The starting design was a 94-residue minibinder that took up no well-defined position on its target, the putative toxin RelG from Desulfobacteraceae. All structures and outcomes described here were computed, and none was measured.

Target: MYRVSFTPVAAEMFHSLHPDIRKEIKAATKELYNNPWLGKHLEDCLASFYSLRVKRYRIIYKVDNEKRIVVVCAIGHRRDVYDVASELL

Starting design: GELEELEEALRGYRLYLSVVFVDDNGRERRGRRPADPDEFEDEEERLRIYRLAARFAELSPEDQEEAKRRAGRRARRRIRDYFELVPAEEAEQQ

Predicted starting complex, target first:
């Protein structure tokens, strides 16, 4: 099984969540213990990240296969910002 | 209907979801992937996003880049996502 850890930034984000969604986020990270590949891959030139959707939120994480660790890097609202054109139009 | 008209207007593009977050070092990170149908909560949201995408597609390349820069500058210590259009030819090479 994989272990799941949070970066300091991700822990701060987690603790700022509403209790209801915090419970759901915790449940979703528990699923990563068994299958770290549940999230969808994000294309990034610097590093591979995965995005797991939990209702209106996303968990951004990395997987270290050698250490069998999932590192949660960010948690946030899925739609904090819609298309930027709306502000210019 | 309207969705079909908007999809025609966007022919030649792929809609992507871009995700922006700030890491422990204060550095902004961005990842993206093709938008899946399940990214929308309902048809009303889908129409709204497609309308915005179509208006964005009508902007000059310079204005498109400026709009993207402004969206990036609004980043806080939070994860954000937004939709962006990628020319279909470029999307297939990724």
């Amino acid at each position: 099984m994989y272990r799941v850890s949070f970066t300091p930034v991700a822990a701060e984000m987690f603790h700022s969540l509403h209790p209801d969604i915090r419970k759901e986020i915790k449940a979703a990270t528990k699923e990563l213990y068994n299958n770290p590949w549940l999230g969808k891959h994000l294309e990034d030139c610097l590093a591979s990240f995965y995005s797991l959707r939990v209702k209106r939120y996303r968990i951004i994480y990395k997987v270290d296969n050698e250490k069998r660790i999932v590192v949660v890097c960010a948690i946030g609202h899925r739609r904090d910002v819609y298309d930027v054109a709306s502000e210019l139009l | 209907g309207e969705l079909e008209e908007l999809e025609e207007a966007l022919r030649g593009y792929r809609l992507y979801l871009s995700v922006v977050f700030v890491d422990d070092n204060g550095r902004e990170r961005r990842g993206r992937r093709p938008a899946d149908p399940d990214e929308f909560e309902d048809e009303e949201e889908r129409l709204r996003i497609y309308r915005l995408a179509a208006r964005f597609a009508e902007l000059s390349p310079e204005d498109q880049e400026e709009a993207k820069r402004r969206a990036g500058r609004r980043a806080r210590r939070r994860i954000r996502d937004y939709f962006e259009l990628v020319p279909a030819e470029e999307a297939e090479q990724q």

The first mutant combined Glu39 to Pro in a loop, Arg48 to Pro in helix 2 and Arg74 to Phe in helix 3, and was expected to bind more weakly than the start. Proline may have disrupted the helix, but neither design docked convincingly, so contacts offered no explanation.

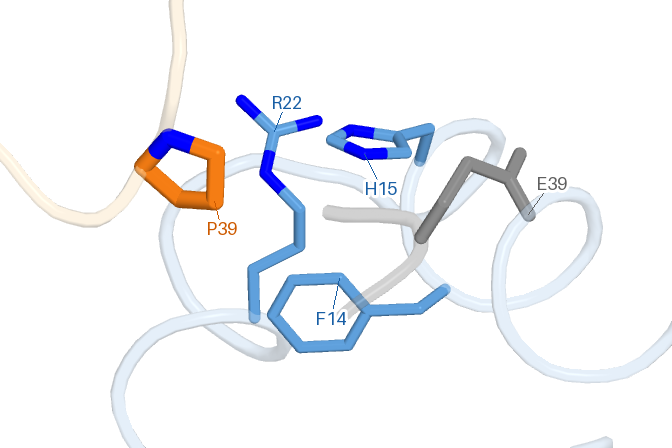
Glu39 to Pro near target Phe14, His15 and Arg22, with the old binder laid onto the new pose (old side chain gray, new orange, target blue). Each close-up shows one of several predicted models, with close polar atoms joined by dashes; only those that persist from model to model count as bonds in the text.

Ala75 to Trp, in helix 3, yielded a binder predicted to be about equivalent to the start. Its placement remained uncertain.

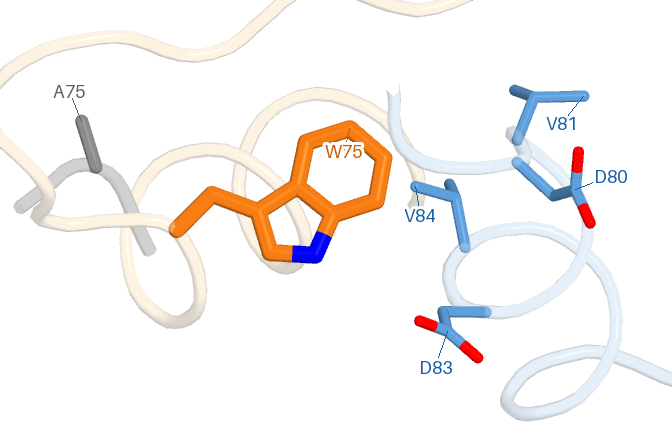
Ala75 to Trp, with target Asp80, Val81, Asp83 and Val84.

With Arg33 to Val, in strand 2, predicted binding improved. The binder now had a defined pose, with Val33 against target Lys40. Valine favors strands and can meet lysine's hydrocarbon stem, whereas arginine may have been repelled by its charge. This became the current lead.

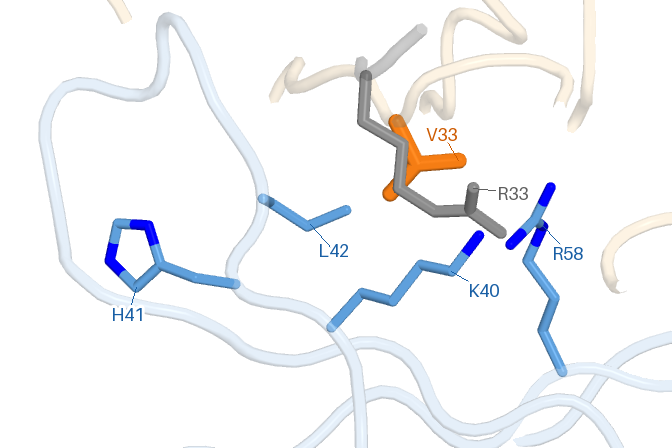
Arg33 to Val, with target Lys40, His41, Leu42 and Arg58.

With Val19 to Thr, Glu45 to Arg and Asp81 to Pro, modelled binding was far weaker than in the current lead. No reliable pose survived. Val19 had touched target Arg58, and Glu45 had hydrogen-bonded to target Tyr82. Asp81, in strand 3, had formed salt bridges with target Arg58 and Arg78 and a backbone hydrogen bond with target Val81. Removing two acids beside a basic patch was plausibly costly, as was losing a backbone NH to proline.

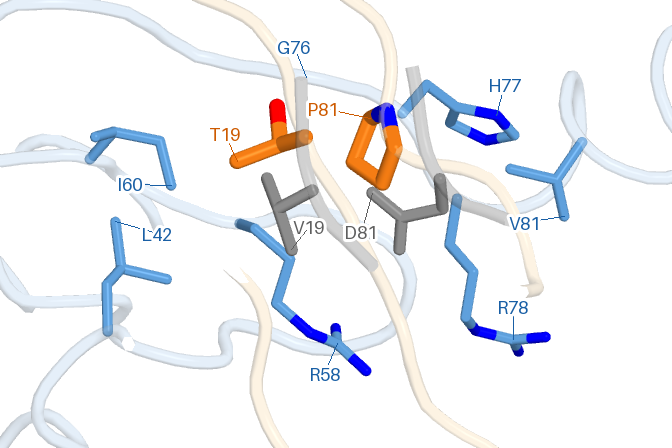
Asp81 to Pro and Val19 to Thr, with target residues including Arg58, Ile60, Arg78 and Val81.

The mutant carrying Phe21 to Arg, Arg32 to Ser and Ala67 to Trp was expected to bind far more weakly. It too lost its pose. Phe21, in strand 1, had rested against target Leu42, Phe49 and Ile60, a greasy patch ill suited to arginine. Arg32 had paired backbones with target Glu43 and formed a salt bridge with Asp44, while Ala67 had met target Leu88. Any of the three could have been responsible.

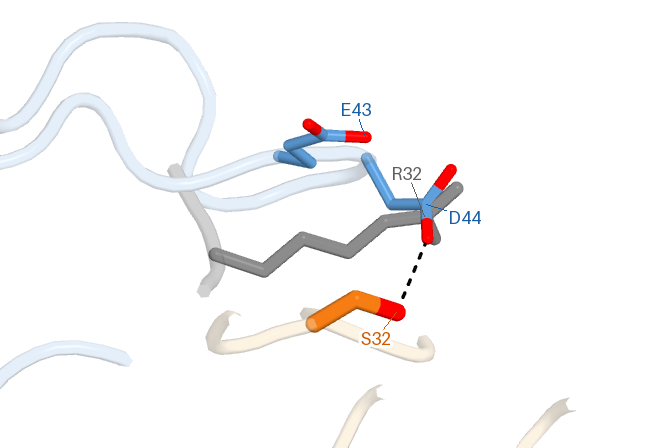
Arg32 to Ser, with target Glu43 and Asp44.

Val33 to Ala with Asp38 to Glu yielded a looser predicted binder. Alanine still reached target Lys40, but the longer loop residue Glu38 lost aspartate's salt bridge to that lysine, which binder Asp36 took up. Phe21 also slipped off target Leu42, suggesting a poorer fit along this edge.

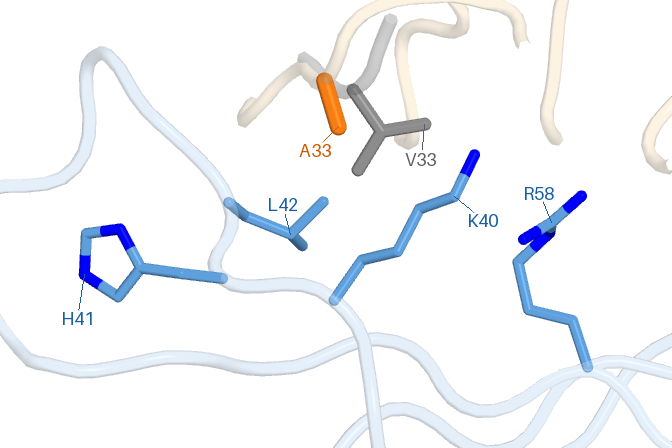
Val33 to Ala, with target Lys40, His41, Leu42 and Arg58.

For Pro61 to Glu with Tyr82 to Phe, computed binding improved, and both were carried forward. Position 61, in helix 3, stayed clear of the target, and either ring at 82, in strand 3, only grazed target Val81. Binder Asp81 even lost its salt bridge to target Arg78, so the contacts did not explain the gain.

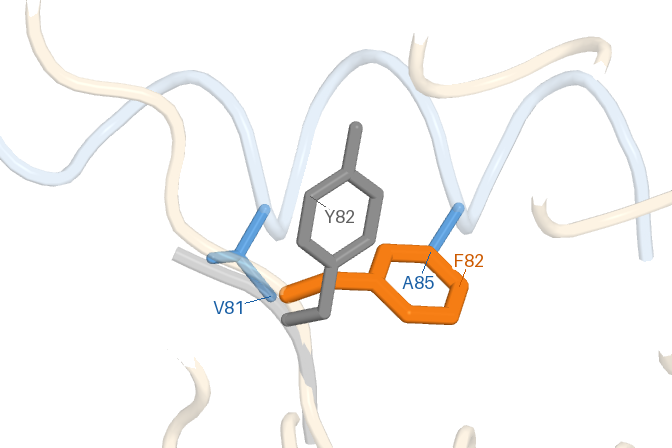
Tyr82 to Phe, with target Val81 and Ala85.

With Arg77 to Leu, Ile79 to Tyr and Phe83 to Leu, modelled binding was about as strong as in the current lead, which was kept. In the loop before strand 3, Leu77 gave up a salt bridge to target Asp80, and Tyr79 retained target Ala74, Ile75 and Gly76 but lost Ile60. Leu83 gained packing and a backbone hydrogen bond with target Tyr82, perhaps compensating.

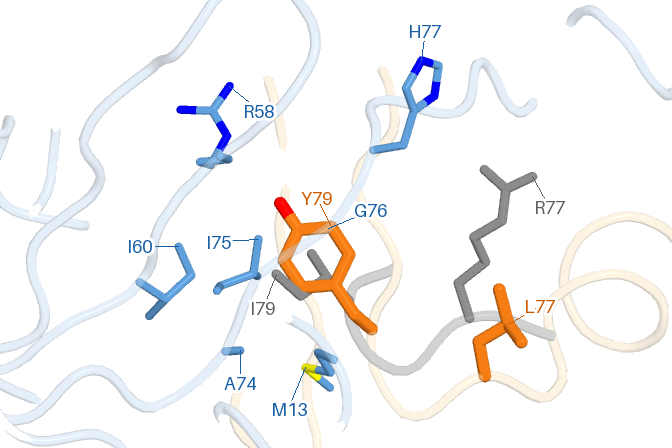
Ile79 to Tyr and Arg77 to Leu, with target residues including Ile60, Ala74, Ile75 and Gly76.

Arg55 to Glu, in helix 2, was expected to weaken binding. Arginine had lain against the target's terminal Leu89 and hydrogen-bonded to its backbone. Glutamate made no lasting contact, and the binder docked differently. An acid probably suited the chain's negatively charged end poorly.

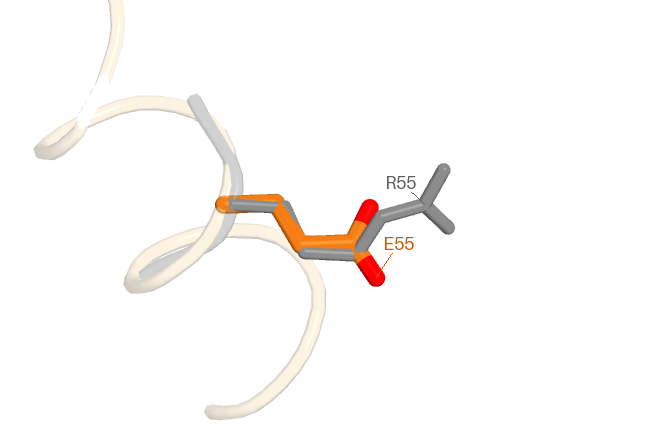
Arg55 to Glu, with the old binder laid onto the new pose and no target residue close enough to draw.

Ile49 to Asp with Ile79 to Gly yielded a binder predicted to match the current lead, and neither was retained. In helix 2, position 49 traded hydrophobic contact with target Val81 and Tyr82 for a salt bridge to Arg78. Gly79 only brushed target residues 75 to 77, so the new ion pair may have offset lost packing.

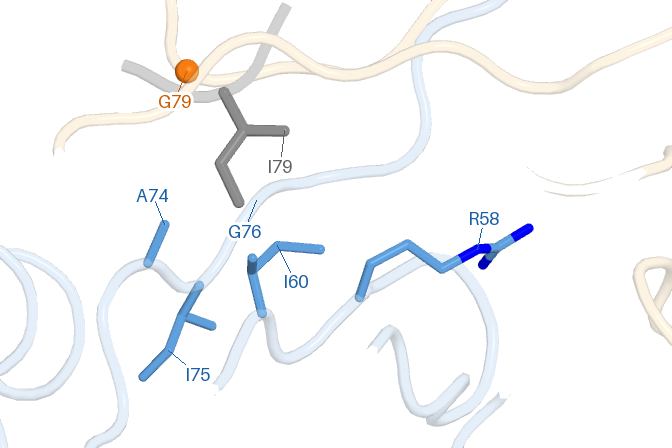
Ile79 to Gly, with target Arg58, Ile60, Ala74, Ile75 and Gly76.

For Val22 to Glu with Asp81 to Ile, predicted binding improved, giving a new current lead. Position 22, in strand 1, remained peripheral, near target Cys73. Ile81 surrendered the salt bridge to target Arg58 but lay against that residue, Gly76, His77 and Arg78, and made a backbone hydrogen bond with target Arg79. Binder Leu17 also reached Arg58 and Arg78. A strand-favoring hydrophobe may have suited these arginine stems, although the mutation was not tested alone.

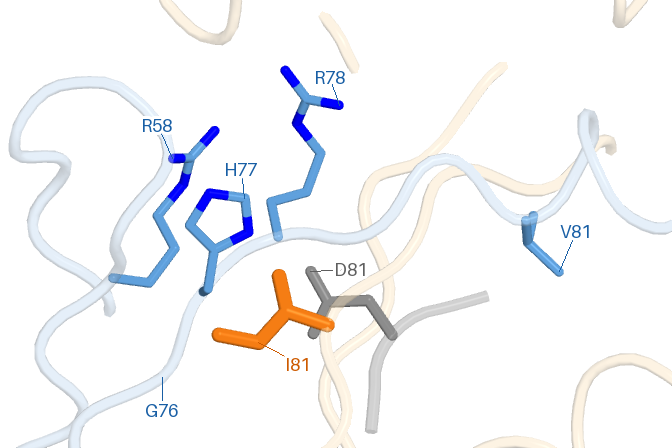
Asp81 to Ile, with target Arg58, Gly76, His77, Arg78 and Val81.

With Gly31 to Asp and Val33 to Phe, both in strand 2, modelled binding was far weaker. The pose dissolved. Gly31 had skimmed target Leu42, Glu43 and Cys45, and Val33 had nestled against Lys40 and Leu42. Aspartate may have been repelled by this acidic loop, or phenylalanine may have been too bulky.

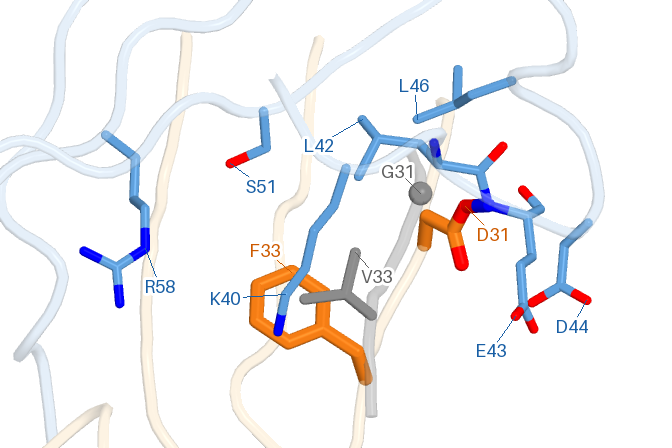
Gly31 to Asp and Val33 to Phe, with target residues including Lys40, Leu42, Glu43 and Asp44.

The mutant with Val19 to Ser, Lys68 to Val and Ala75 to Trp was expected to bind more tightly, and became the current lead. Ser19 eased away from target Ile60, while two previously unengaged helix 3 positions reached the target's last helix: Val68 brushed Val84 and Trp75 leaned on Asp83. The pose shifted, and binder Tyr16 regained a hydrogen bond to target Glu43. Tryptophan had made little difference in the starting design, so any benefit presumably depended on a settled pose or the accompanying mutations.

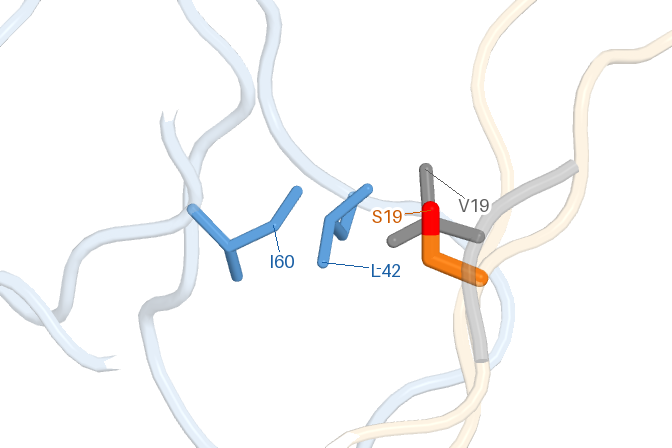
Val19 to Ser, with target Leu42 and Ile60.

Arg30 to Ser, in strand 2, yielded a looser predicted binder. Both side chains made only glancing contact with target Asp44 and Cys45, but binder Tyr16 and Arg32 lost contacts with target Glu43. Arginine's charge may have helped hold the strand beside this acidic loop.

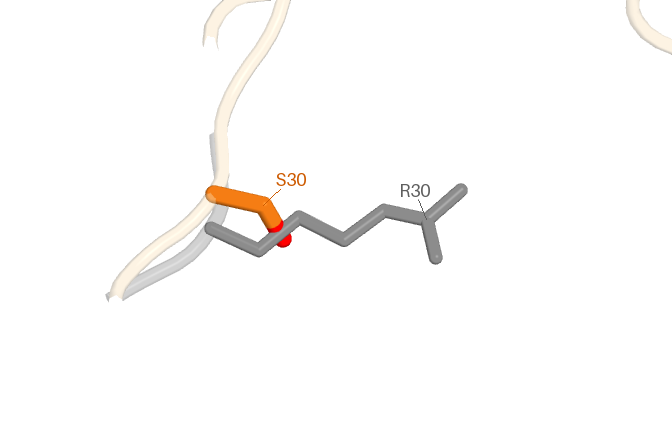
Arg30 to Ser, with no target residue close enough to draw.

For Arg27 to Asn with Arg30 to Ser, computed binding also deteriorated. Position 27, in strand 2, touched the target in neither form, and Ser30 again only skirted the acidic loop. The pose shifted, with Tyr16 leaving target Glu43 and Arg29 leaving target Phe49. Removing a second positive charge evidently brought no rescue.

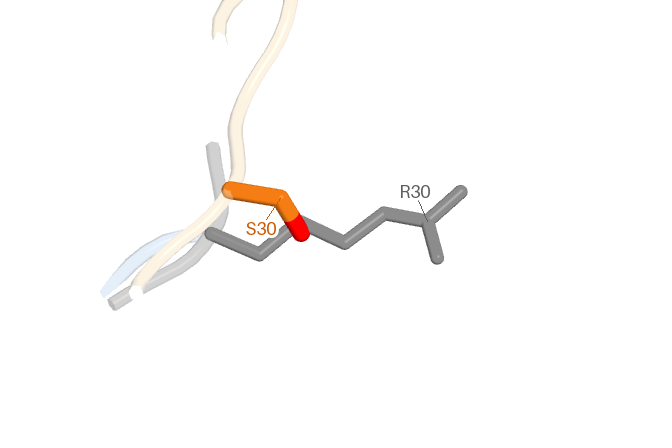
Arg30 to Ser in the double mutant, with no target residue close enough to draw.

With Gly31 to Ala and Leu59 to Trp, modelled binding was far weaker than in the current lead. Glycine had lain lightly along target residues 42 to 45, whereas alanine met only Leu42. The loop residue Trp59 contacted target Ala85 instead of grazing Leu88. Tyr16 lost target Glu43 and Phe21 lost target Leu42, suggesting that added bulk at one or both sites pried the interface apart.

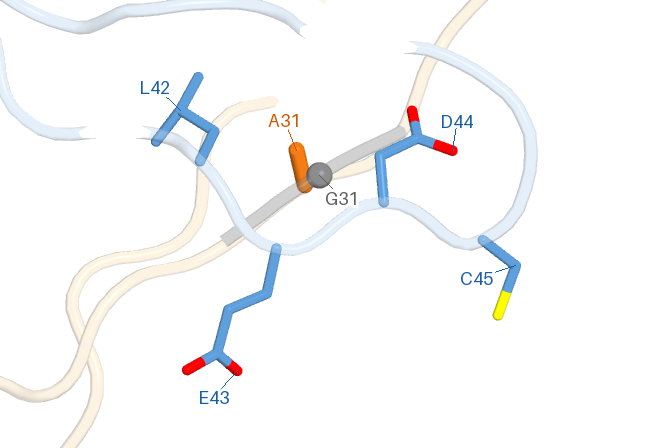
Gly31 to Ala, with target Leu42, Glu43, Asp44 and Cys45.

The best design overall therefore carried Val19 to Ser, Val22 to Glu, Arg33 to Val, Pro61 to Glu, Lys68 to Val, Ala75 to Trp, Asp81 to Ile and Tyr82 to Phe. It had a confidently modelled interface and was predicted to bind far better than the start.

Final design: GELEELEEALRGYRLYLSSVFEDDNGRERRGRVPADPDEFEDEEERLRIYRLAARFAELSEEDQEEAVRRAGRRWRRRIRIFFELVPAEEAEQQ

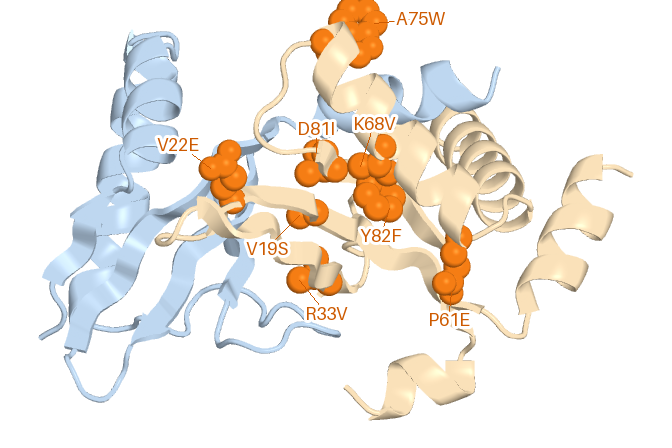
The final complex, with the target pale blue, the binder pale orange and side chains differing from the start as orange spheres.

The predictions favored a binder strand running along target residues 40 to 45, with a compact hydrophobe at 33, glycine at 31 and arginines at 30 and 32 beside target Glu43 and Asp44. Binder Tyr16 hydrogen-bonded to Glu43, and Phe21 covered target Leu42, Phe49 and Ile60. Acids at binder positions 36, 38, 39, 41 and 45 answered the target's Lys40, Arg53, Arg56, Arg58 and Arg78. Along the target's last helix, binder Leu52, Phe56, Trp75, Ile81, Phe82 and Phe83 supplied packing, while arginines at 70, 74 and 77 met target Asp80, Asp83 and Glu87. Position 79 appeared tolerant.

Single mutations argued against arginine at 33, serine at 30 and glutamate at 55. Less certainly, because they came in combinations, the predictions disfavored any side chain at 31, alanine or phenylalanine at 33, a charge at 21 and proline at 81.